# A nanobody at the surface of a bacterial HIT family hydrolase

The starting design is a nanobody (VHH) that sits against its target, a bacterial HIT family hydrolase, using all three CDR loops. All structures and changes in binding described here come from computation, not experiment.

Target: MTETHCVFCRIVAGEIPSTRVIEDARTLCFMDINPATPGHCLVIPKIHRENIYTMAEDECLDVMRTTKRVVDAIASTLKPEGLNLLQANGLHAWQTVFHFHIHVIPRYVNDPIKLPWIPRHGDAEEVRRNGERIRSFFG

Starting design: EVQLVESGGGLVQAGGSLRLFCAASGFTISLYLVAWLRQAPGKRREWVALIAIDGELRYADSVKDRFTISRDNAKNTVSLQMNSLKPEDTAIYFCARFGLLAGELWGQGTQVTVSS

Modelled complex:
Amino acid sequence: MTETHCVFCRIVAGEIPSTRVIEDARTLCFMDINPATPGHCLVIPKIHRENIYTMAEDECLDVMRTTKRVVDAIASTLKPEGLNLLQANGLHAWQTVFHFHIHVIPRYVNDPIKLPWIPRHGDAEEVRRNGERIRSFFG
Amino acid sequence: EVQLVESGGGLVQAGGSLRLFCAASGFTISLYLVAWLRQAPGKRREWVALIAIDGELRYADSVKDRFTISRDNAKNTVSLQMNSLKPEDTAIYFCARFGLLAGELWGQGTQVTVSS
């Protein structure tokens, strides 16, 4: 499915220029034009899927396979001190383009990235209860 | 300083129109998803309209066909045109921007009151 207004679909179609890294029949990796750090790129399915909930399992696996190849290439070339993989689903998880994409973000000592949450001490009973609730879905 | 400032709120009769403005300073508004959300007294904050980085527009069902969100990159603003207003549209309206590594930034809100 291709959405004519989606910027990533237009990149896939070649209607908008991009710096492509690698691609296969079903996935594409291209450079983010507003990078958080040097080497920041995006891995996407070529088919338009809004978020993880609309992705088929095999589509998730294809995207993850391409992501791993890109991560290994970045490790060998740019040699960052660390790396983040980030993916957001929905407005309140801060998804900003509604075509599924994995951010590959190389990390460097003193880079400007600050993750936006503060860990808190967990309530052991609450943690167990939530785990049991999630587990119950699987039977 | 990085901030969002809403304006354009006020009192309006049912069936009337208002236009809200959200001005960004200290950052480029087109690099973010921007949304309007609202909170009525005693209710949870709910999203109303958004414009994604790629320009995709989305609206809550309750305002679809009555409200229009738009972005003016030259003025670094987002606006919300609200037509055919109803008393249930009465709320504090917030502009917010969202970015995966930037988190969320909220304006202070502007009151919209729709009288019957």
């Amino acid at each position: 499915m291709t959405e004519t207004h989606c910027v990533f679909c237009r990149i896939v179609a070649g209607e908008i220029p991009s710096t492509r890294v690698i691609e296969d029949a079903r996935t594409l990796c291209f450079m983010d034009i507003n990078p958080a750090t040097p080497g920041h790129c995006l891995v996407i399915p070529k088919i338009h899927r809004e978020n993880i909930y609309t992705m088929a399992e095999d589509e998730c696996l294809d995207v993850m396979r391409t992501t791993k190849r890109v991560v290994d290439a970045i490790a060998s070339t740019l040699k960052p001190e660390g790396l983040n993989l980030l993916q957001a689903n929905g407005l309140h998880a801060w998804q900003t383009v509604f075509h599924f994409h994995i951010h590959v973000i190389p990390r460097y000592v003193n880079d400007p990235i600050k993750l936006p949450w503060i860990p808190r001490h967990g309530d052991a009973e609450e943690v167990r209860r939530n785990g049991e609730r999630i587990r119950s879905f699987f039977g | 300083e990085v901030q969002l400032v809403e304006s354009g709120g006020g009192l309006v009769q049912a069936g009337g129109s208002l236009r809200l403005f959200c001005a960004a300073s200290g950052f480029t508004i087109s690099l973010y998803l921007v949304a309007w959300l609202r909170q009525a007294p005693g209710k949870r904050r709910e999203w109303v309209a958004l414009i994604a980085i790629d320009g995709e527009l989305r609206y809550a069902d309750s305002v679809k066909d009555r409200f229009t969100i738009s972005r003016d990159n030259a003025k670094n603003t987002v606006s919300l045109q609200m037509n055919s207003l109803k008393p249930e549209d009465t709320a504090i309206y917030f502009c917010a921007r969202f970015g995966l590594l930037a988190g969320e930034l909220w304006g202070q809100g502007t009151q919209v009151t729709v009288s019957s």

Residues are numbered sequentially along each chain, not by an antibody scheme. In CDR1, L31 rests against target N34, and L33 against target L91, T96 and F98. In CDR2, L50, A52 and R58 gather around target F98, and R58 forms a salt bridge with target E50. Binder I53 makes a backbone-to-backbone hydrogen bond with target T96, while binder D54 bonds to the backbone of target V7.

In CDR3, the binder's own F98 meets target L91 and W94, and E104 hydrogen-bonds to that tryptophan. Binder L100 lies against target L86 and H103, and binder L101 against target L86 and I113.

Every replacement is in the binder. Each mutant is made from, and compared with, the best design so far, called the reference.

## The CDR loops and their edges

Q: What does L101→H do in CDR3?

A: The mutant comes out behind in the prediction. Leucine lies against target L86 and I113, whereas the more polar histidine finds no lasting partner, which suggests a poor match for this hydrophobic patch. Neighboring binder L100 also shifts, leaving target L86 and H103 for A88 and W94.

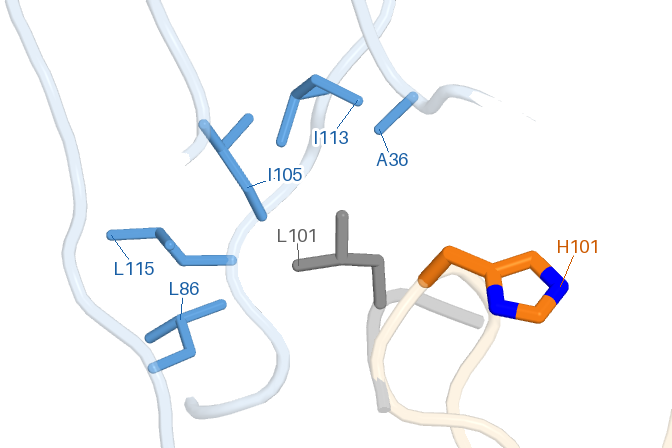
L101→H near target L86, I105 and I113, with the old side chain gray, the new one orange and target residues blue. Only one of the repeated predictions is pictured each time, with dashes for its possible hydrogen bonds; the text goes by what most predictions agree on, which may be fewer bonds.

Q: How do A52→H and I53→Q fare together in CDR2?

A: They are strongly disfavored by the calculation. The original pair supplies contact with target F98 and the backbone bond to target T96, but the mutant cannot be placed reliably. Histidine may crowd a space sized for alanine, though neither replacement is tested alone.

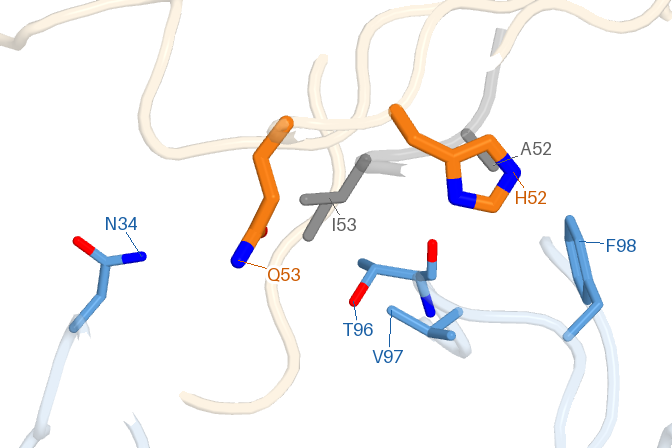
A52→H and I53→Q beside target N34, T96, V97 and F98.

Q: What follows from G103→W in CDR3?

A: By the model, the mutant is much less likely to bind. Glycine only grazes target W94, and with tryptophan in its place no dependable binding arrangement emerges. There may be little room here for a side chain.

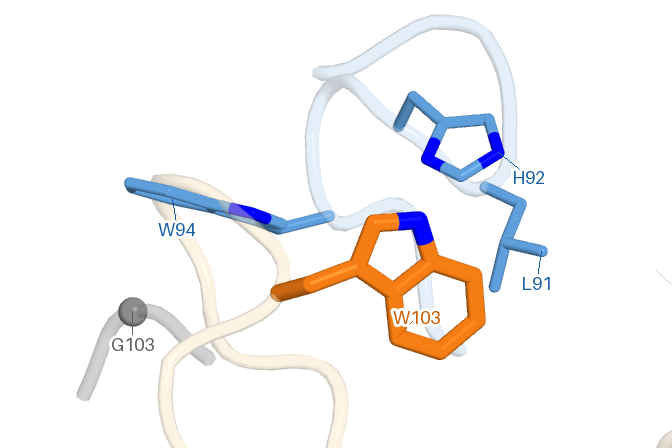
G103→W laid onto the earlier design's pose, with target L91, H92 and W94.

Q: What about L33→I in CDR1 with E56→D in CDR2?

A: The pair is expected to reduce affinity. Binder L33 nestles among target L91, T96 and F98, while E56 merely brushes that phenylalanine. The mutant's placement is uncertain. Branching closer to the backbone at position 33 could spoil the fit, but the two effects are not separated.

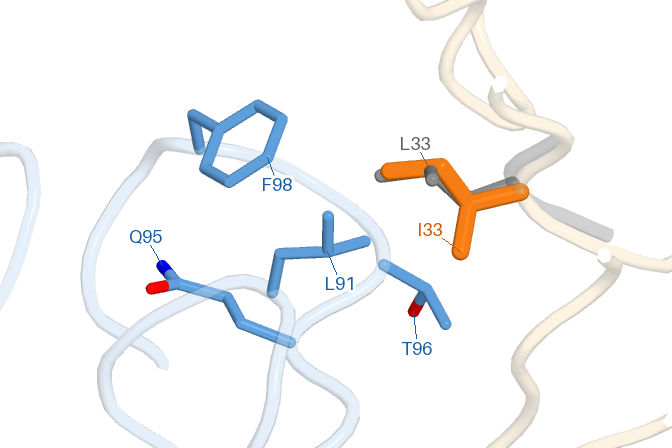
L33→I among target L91, Q95, T96 and F98.

Q: How does G103→V compare with the reference?

A: The modelled interface deteriorates. Glycine's light touch on target W94 gives way to a complex of uncertain geometry. Since valine and tryptophan both lose ground, CDR3 may need glycine's small size or backbone freedom here.

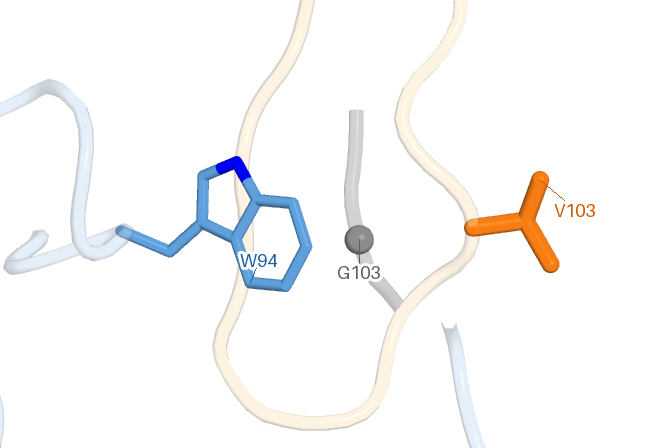
G103→V next to target W94.

Q: What does E56→V do in CDR2?

A: The prediction is essentially unchanged, and the reference stays. A faint contact with target F98 is exchanged for an equally faint one with target H5, so the charge at this peripheral position appears to contribute little.

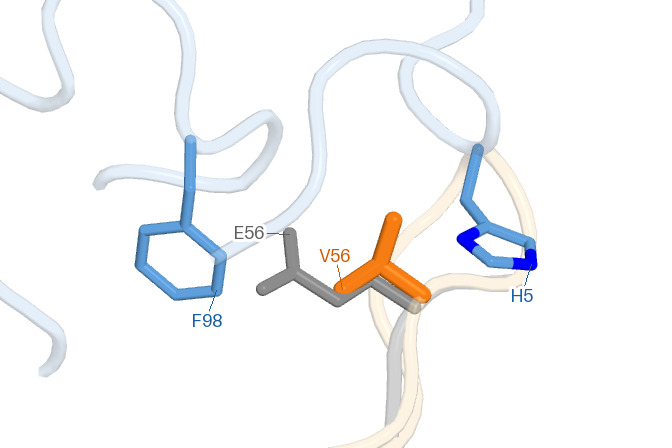
E56→V with target H5 and F98.

Q: And E104→V in CDR3?

A: It comes out level in the prediction and is not kept. Glutamate both lies against target W94 and hydrogen-bonds to it, while valine hardly reaches it. The bond may be worth little because water can satisfy the same groups.

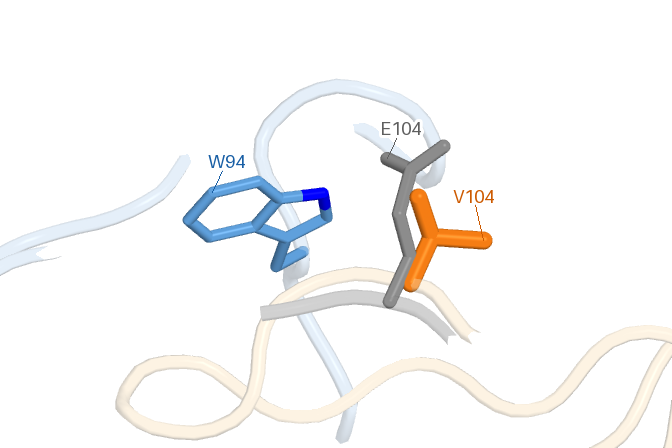
E104→V beside target W94.

## CDR3 around target W94 and H103

Q: What happens with G99→N and L100→R?

A: The calculation disfavors the pair. Arginine keeps contact with target H103 and adds a salt bridge to target D32 and a hydrogen bond to the backbone of target N34. However, it leaves target L86, and binder L101 loses target L86 and I113. Position 99 still only skims target W94 and T96. The lost hydrophobic contact may outweigh the polar gains.

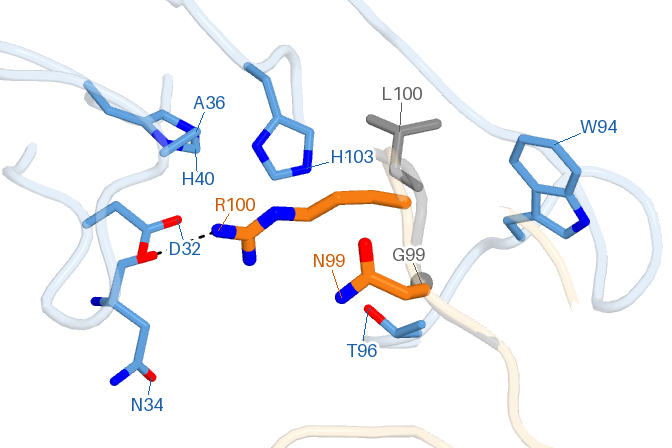
L100→R and G99→N with target D32, N34, W94, T96 and H103.

Q: What is the effect of L100→Y?

A: This mutant is less likely to bind, by the model. Tyrosine retains leucine's contact with target H103 but gives up target L86. Its rigid ring seems to fit less well, and its hydroxyl gains no compensating bond.

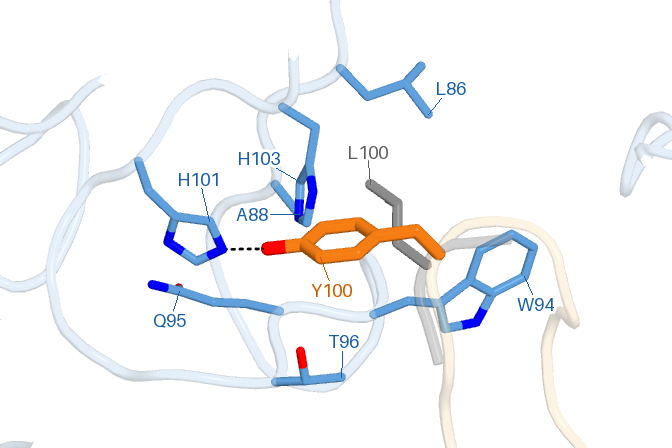
L100→Y near target L86, A88, H101 and H103.

Q: How does binder F98→Y fare?

A: No real change in affinity is expected, and phenylalanine stays. Either ring lies against target L91 and W94, so the added hydroxyl appears to be tolerated without being useful.

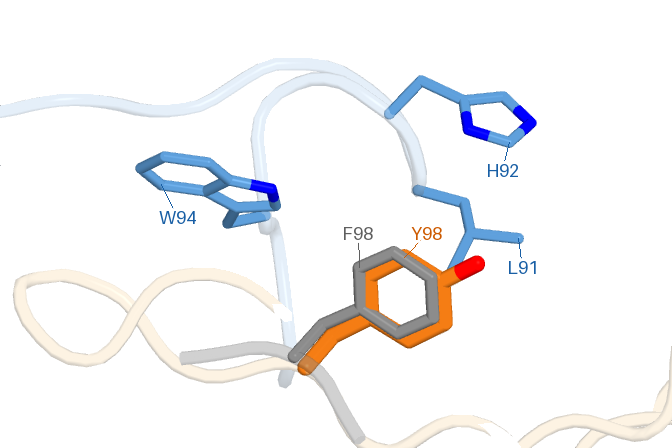
Binder F98→Y beside target L91, H92 and W94.

Q: What about binder F98→L combined with G103→D?

A: The mutant falls far behind in the prediction. It removes the aromatic ring facing target L91 and W94, adds a charge where glycine skirts that tryptophan, and has no trustworthy placement. Earlier results make the loss of G103 a plausible cause, although F98→L may contribute.

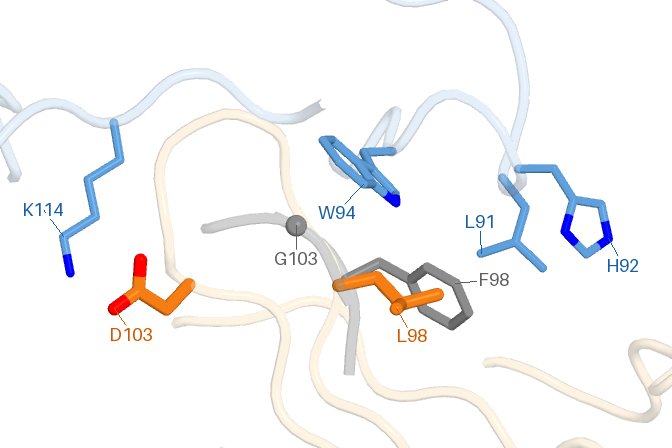
Binder F98→L and G103→D with target L91, H92, W94 and K114.

## CDR2 opposite target E50

Q: What does R58→Y do?

A: It is expected to reduce affinity. Tyrosine preserves arginine's contact with target F98 but cannot form the salt bridge to target E50, which points to the charge pair as the valuable part.

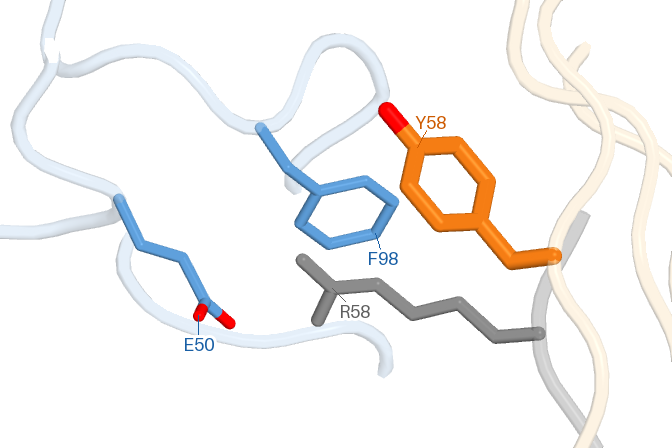
R58→Y with target E50 and F98.

Q: And R58→N?

A: The modelled interface deteriorates sharply. Asparagine is neutral and probably too short to replace arginine against either target E50 or target F98, and the model settles on no clear complex. Losing both roles would explain a larger setback than with tyrosine.

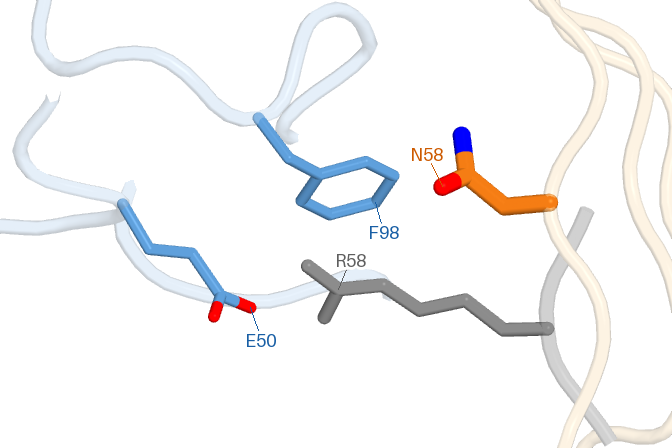
R58→N with target E50 and F98.

## The target's histidine pocket and N-terminal segment

Q: What happens with L100→E in CDR3?

A: The mutant comes out ahead in the prediction and becomes the reference. Where leucine rests on target L86 and H103, glutamate lies against target A88, Q95, T96 and H103. It hydrogen-bonds to the backbone and side chain of target T96 and to target H101 and H103. These donors seem to suit a carboxylate better than leucine, tyrosine or arginine, enough to offset binder L101 losing target I113.

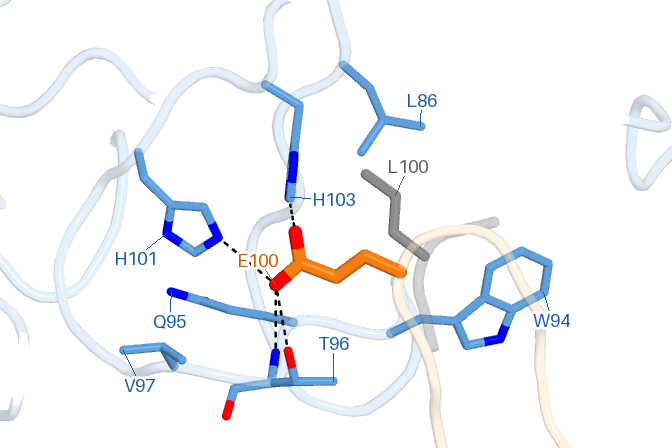
L100→E among target L86, Q95, T96, H101 and H103.

Q: What does D54→G do in CDR2?

A: It is favored by the calculation and is carried forward with E100. Aspartate's hydrogen bond to the backbone of target V7 disappears, and glycine scarcely meets that residue, but binder I53 gains contact with target V97. A more flexible turn may let the neighboring isoleucine settle closer.

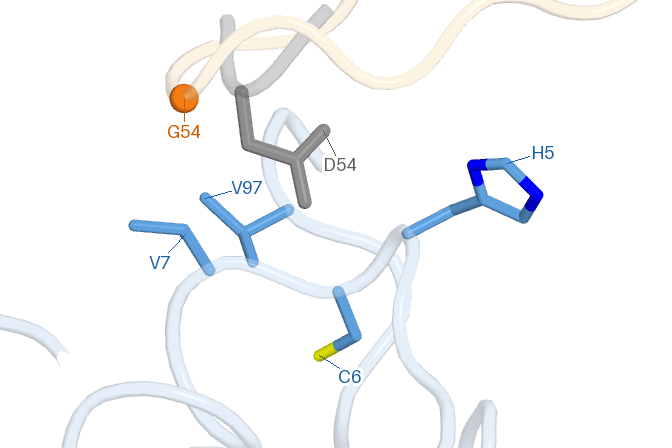
D54→G near target H5, C6, V7 and V97.

Q: How do G99→S and L101→I fare in CDR3?

A: Together they are expected to enhance affinity, and both enter the reference. Their own contacts do not explain why: position 99 still grazes target W94 and T96, and isoleucine meets target I105, as leucine does by this stage. Elsewhere, binder L50 gains target L91, and binder E100 presses against target H101. The loops may seat better, but neither replacement can be credited alone.

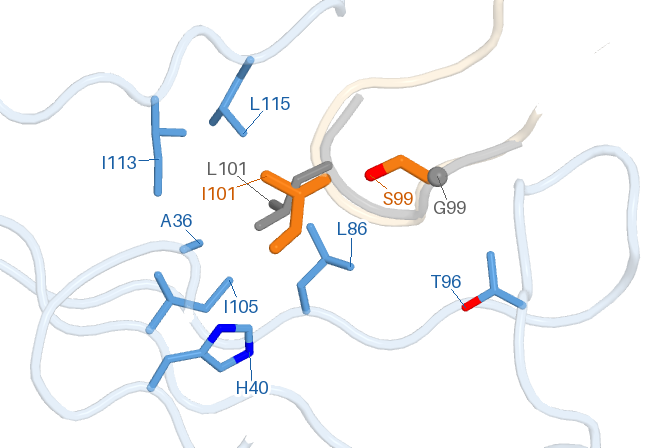
L101→I and G99→S with target L86, T96, I105 and I113.

## The surface around target T96

Q: What follows from I53→L in CDR2 with E100→L in CDR3?

A: The model finds this mutant less likely to bind, so the reference stands. Position 53 keeps its backbone bond to target T96 and its contacts with target T96 and V97. Leucine at 100 returns to target L86 and H103, giving up glutamate's hydrogen bonds. That loss is the likelier cause, given the earlier result for L100→E alone.

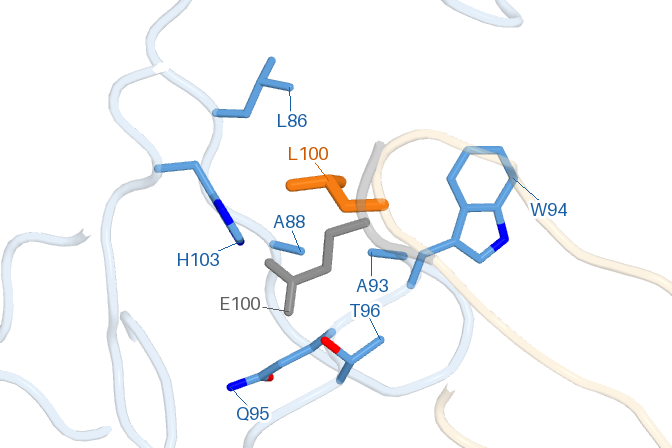
E100→L among target L86, A88, Q95, T96 and H103.

Q: What about L33→I in CDR1 with E56→W in CDR2?

A: The calculation heavily disfavors the pair. In the reference, binder L33 contacts target L91, T96 and F98, and binder E56 now rests against target T4. The mutant's contacts are too uncertain to read. Both mutants carrying L33→I lose ground, but both also alter position 56, so the blame remains unresolved.

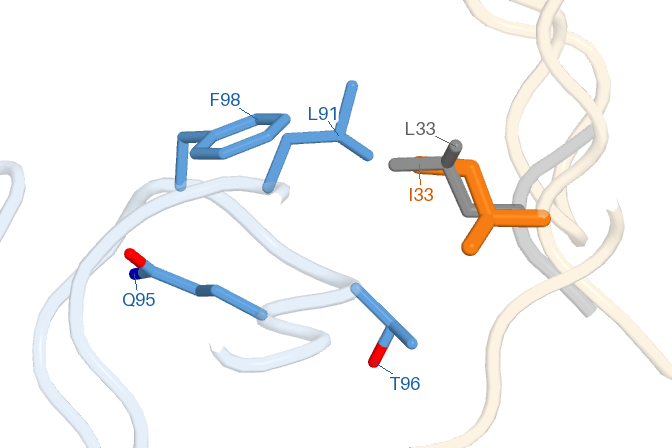
L33→I beside target L91, Q95, T96 and F98.

## The whole interface

The best design overall carries D54→G, G99→S, L100→E and L101→I. It comes out far ahead of the starting design in the prediction, and its interface is modelled with confidence.

Final design: EVQLVESGGGLVQAGGSLRLFCAASGFTISLYLVAWLRQAPGKRREWVALIAIGGELRYADSVKDRFTISRDNAKNTVSLQMNSLKPEDTAIYFCARFSEIAGELWGQGTQVTVSS

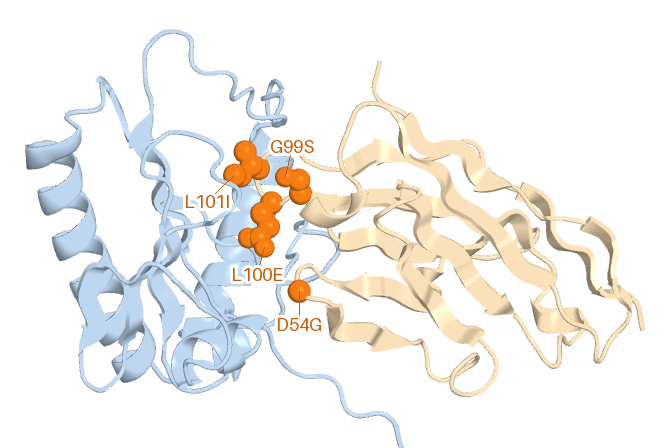
The whole final complex, with the target pale blue, the binder pale orange and side chains that differ from the start as orange spheres.

The predictions favor a binder that combines a polar anchor with close hydrophobic packing. The anchor is glutamate at binder position 100, hydrogen-bonded to target T96, H101 and H103. Arginine at 58 adds a salt bridge to target E50. Binder L33, L50 and A52, with framework W47, cover the patch formed by target L91 and F98, while binder I53 pairs with the backbone of target T96. At binder position 98, either phenylalanine or tyrosine suits target L91 and W94.

Glycine is favored at binder positions 54 and 103, as is serine at 99 together with isoleucine at 101, which faces target I105. Binder positions 56 and 104 each tolerate valine in the starting design. The predictions argue against adding a side chain at 103, removing the charge at 58, placing histidine at 101, or using leucine or tyrosine at 100. Histidine at 52, glutamine at 53, arginine at 100 and even isoleucine at 33 also call for caution, although the evidence against them comes only from paired replacements.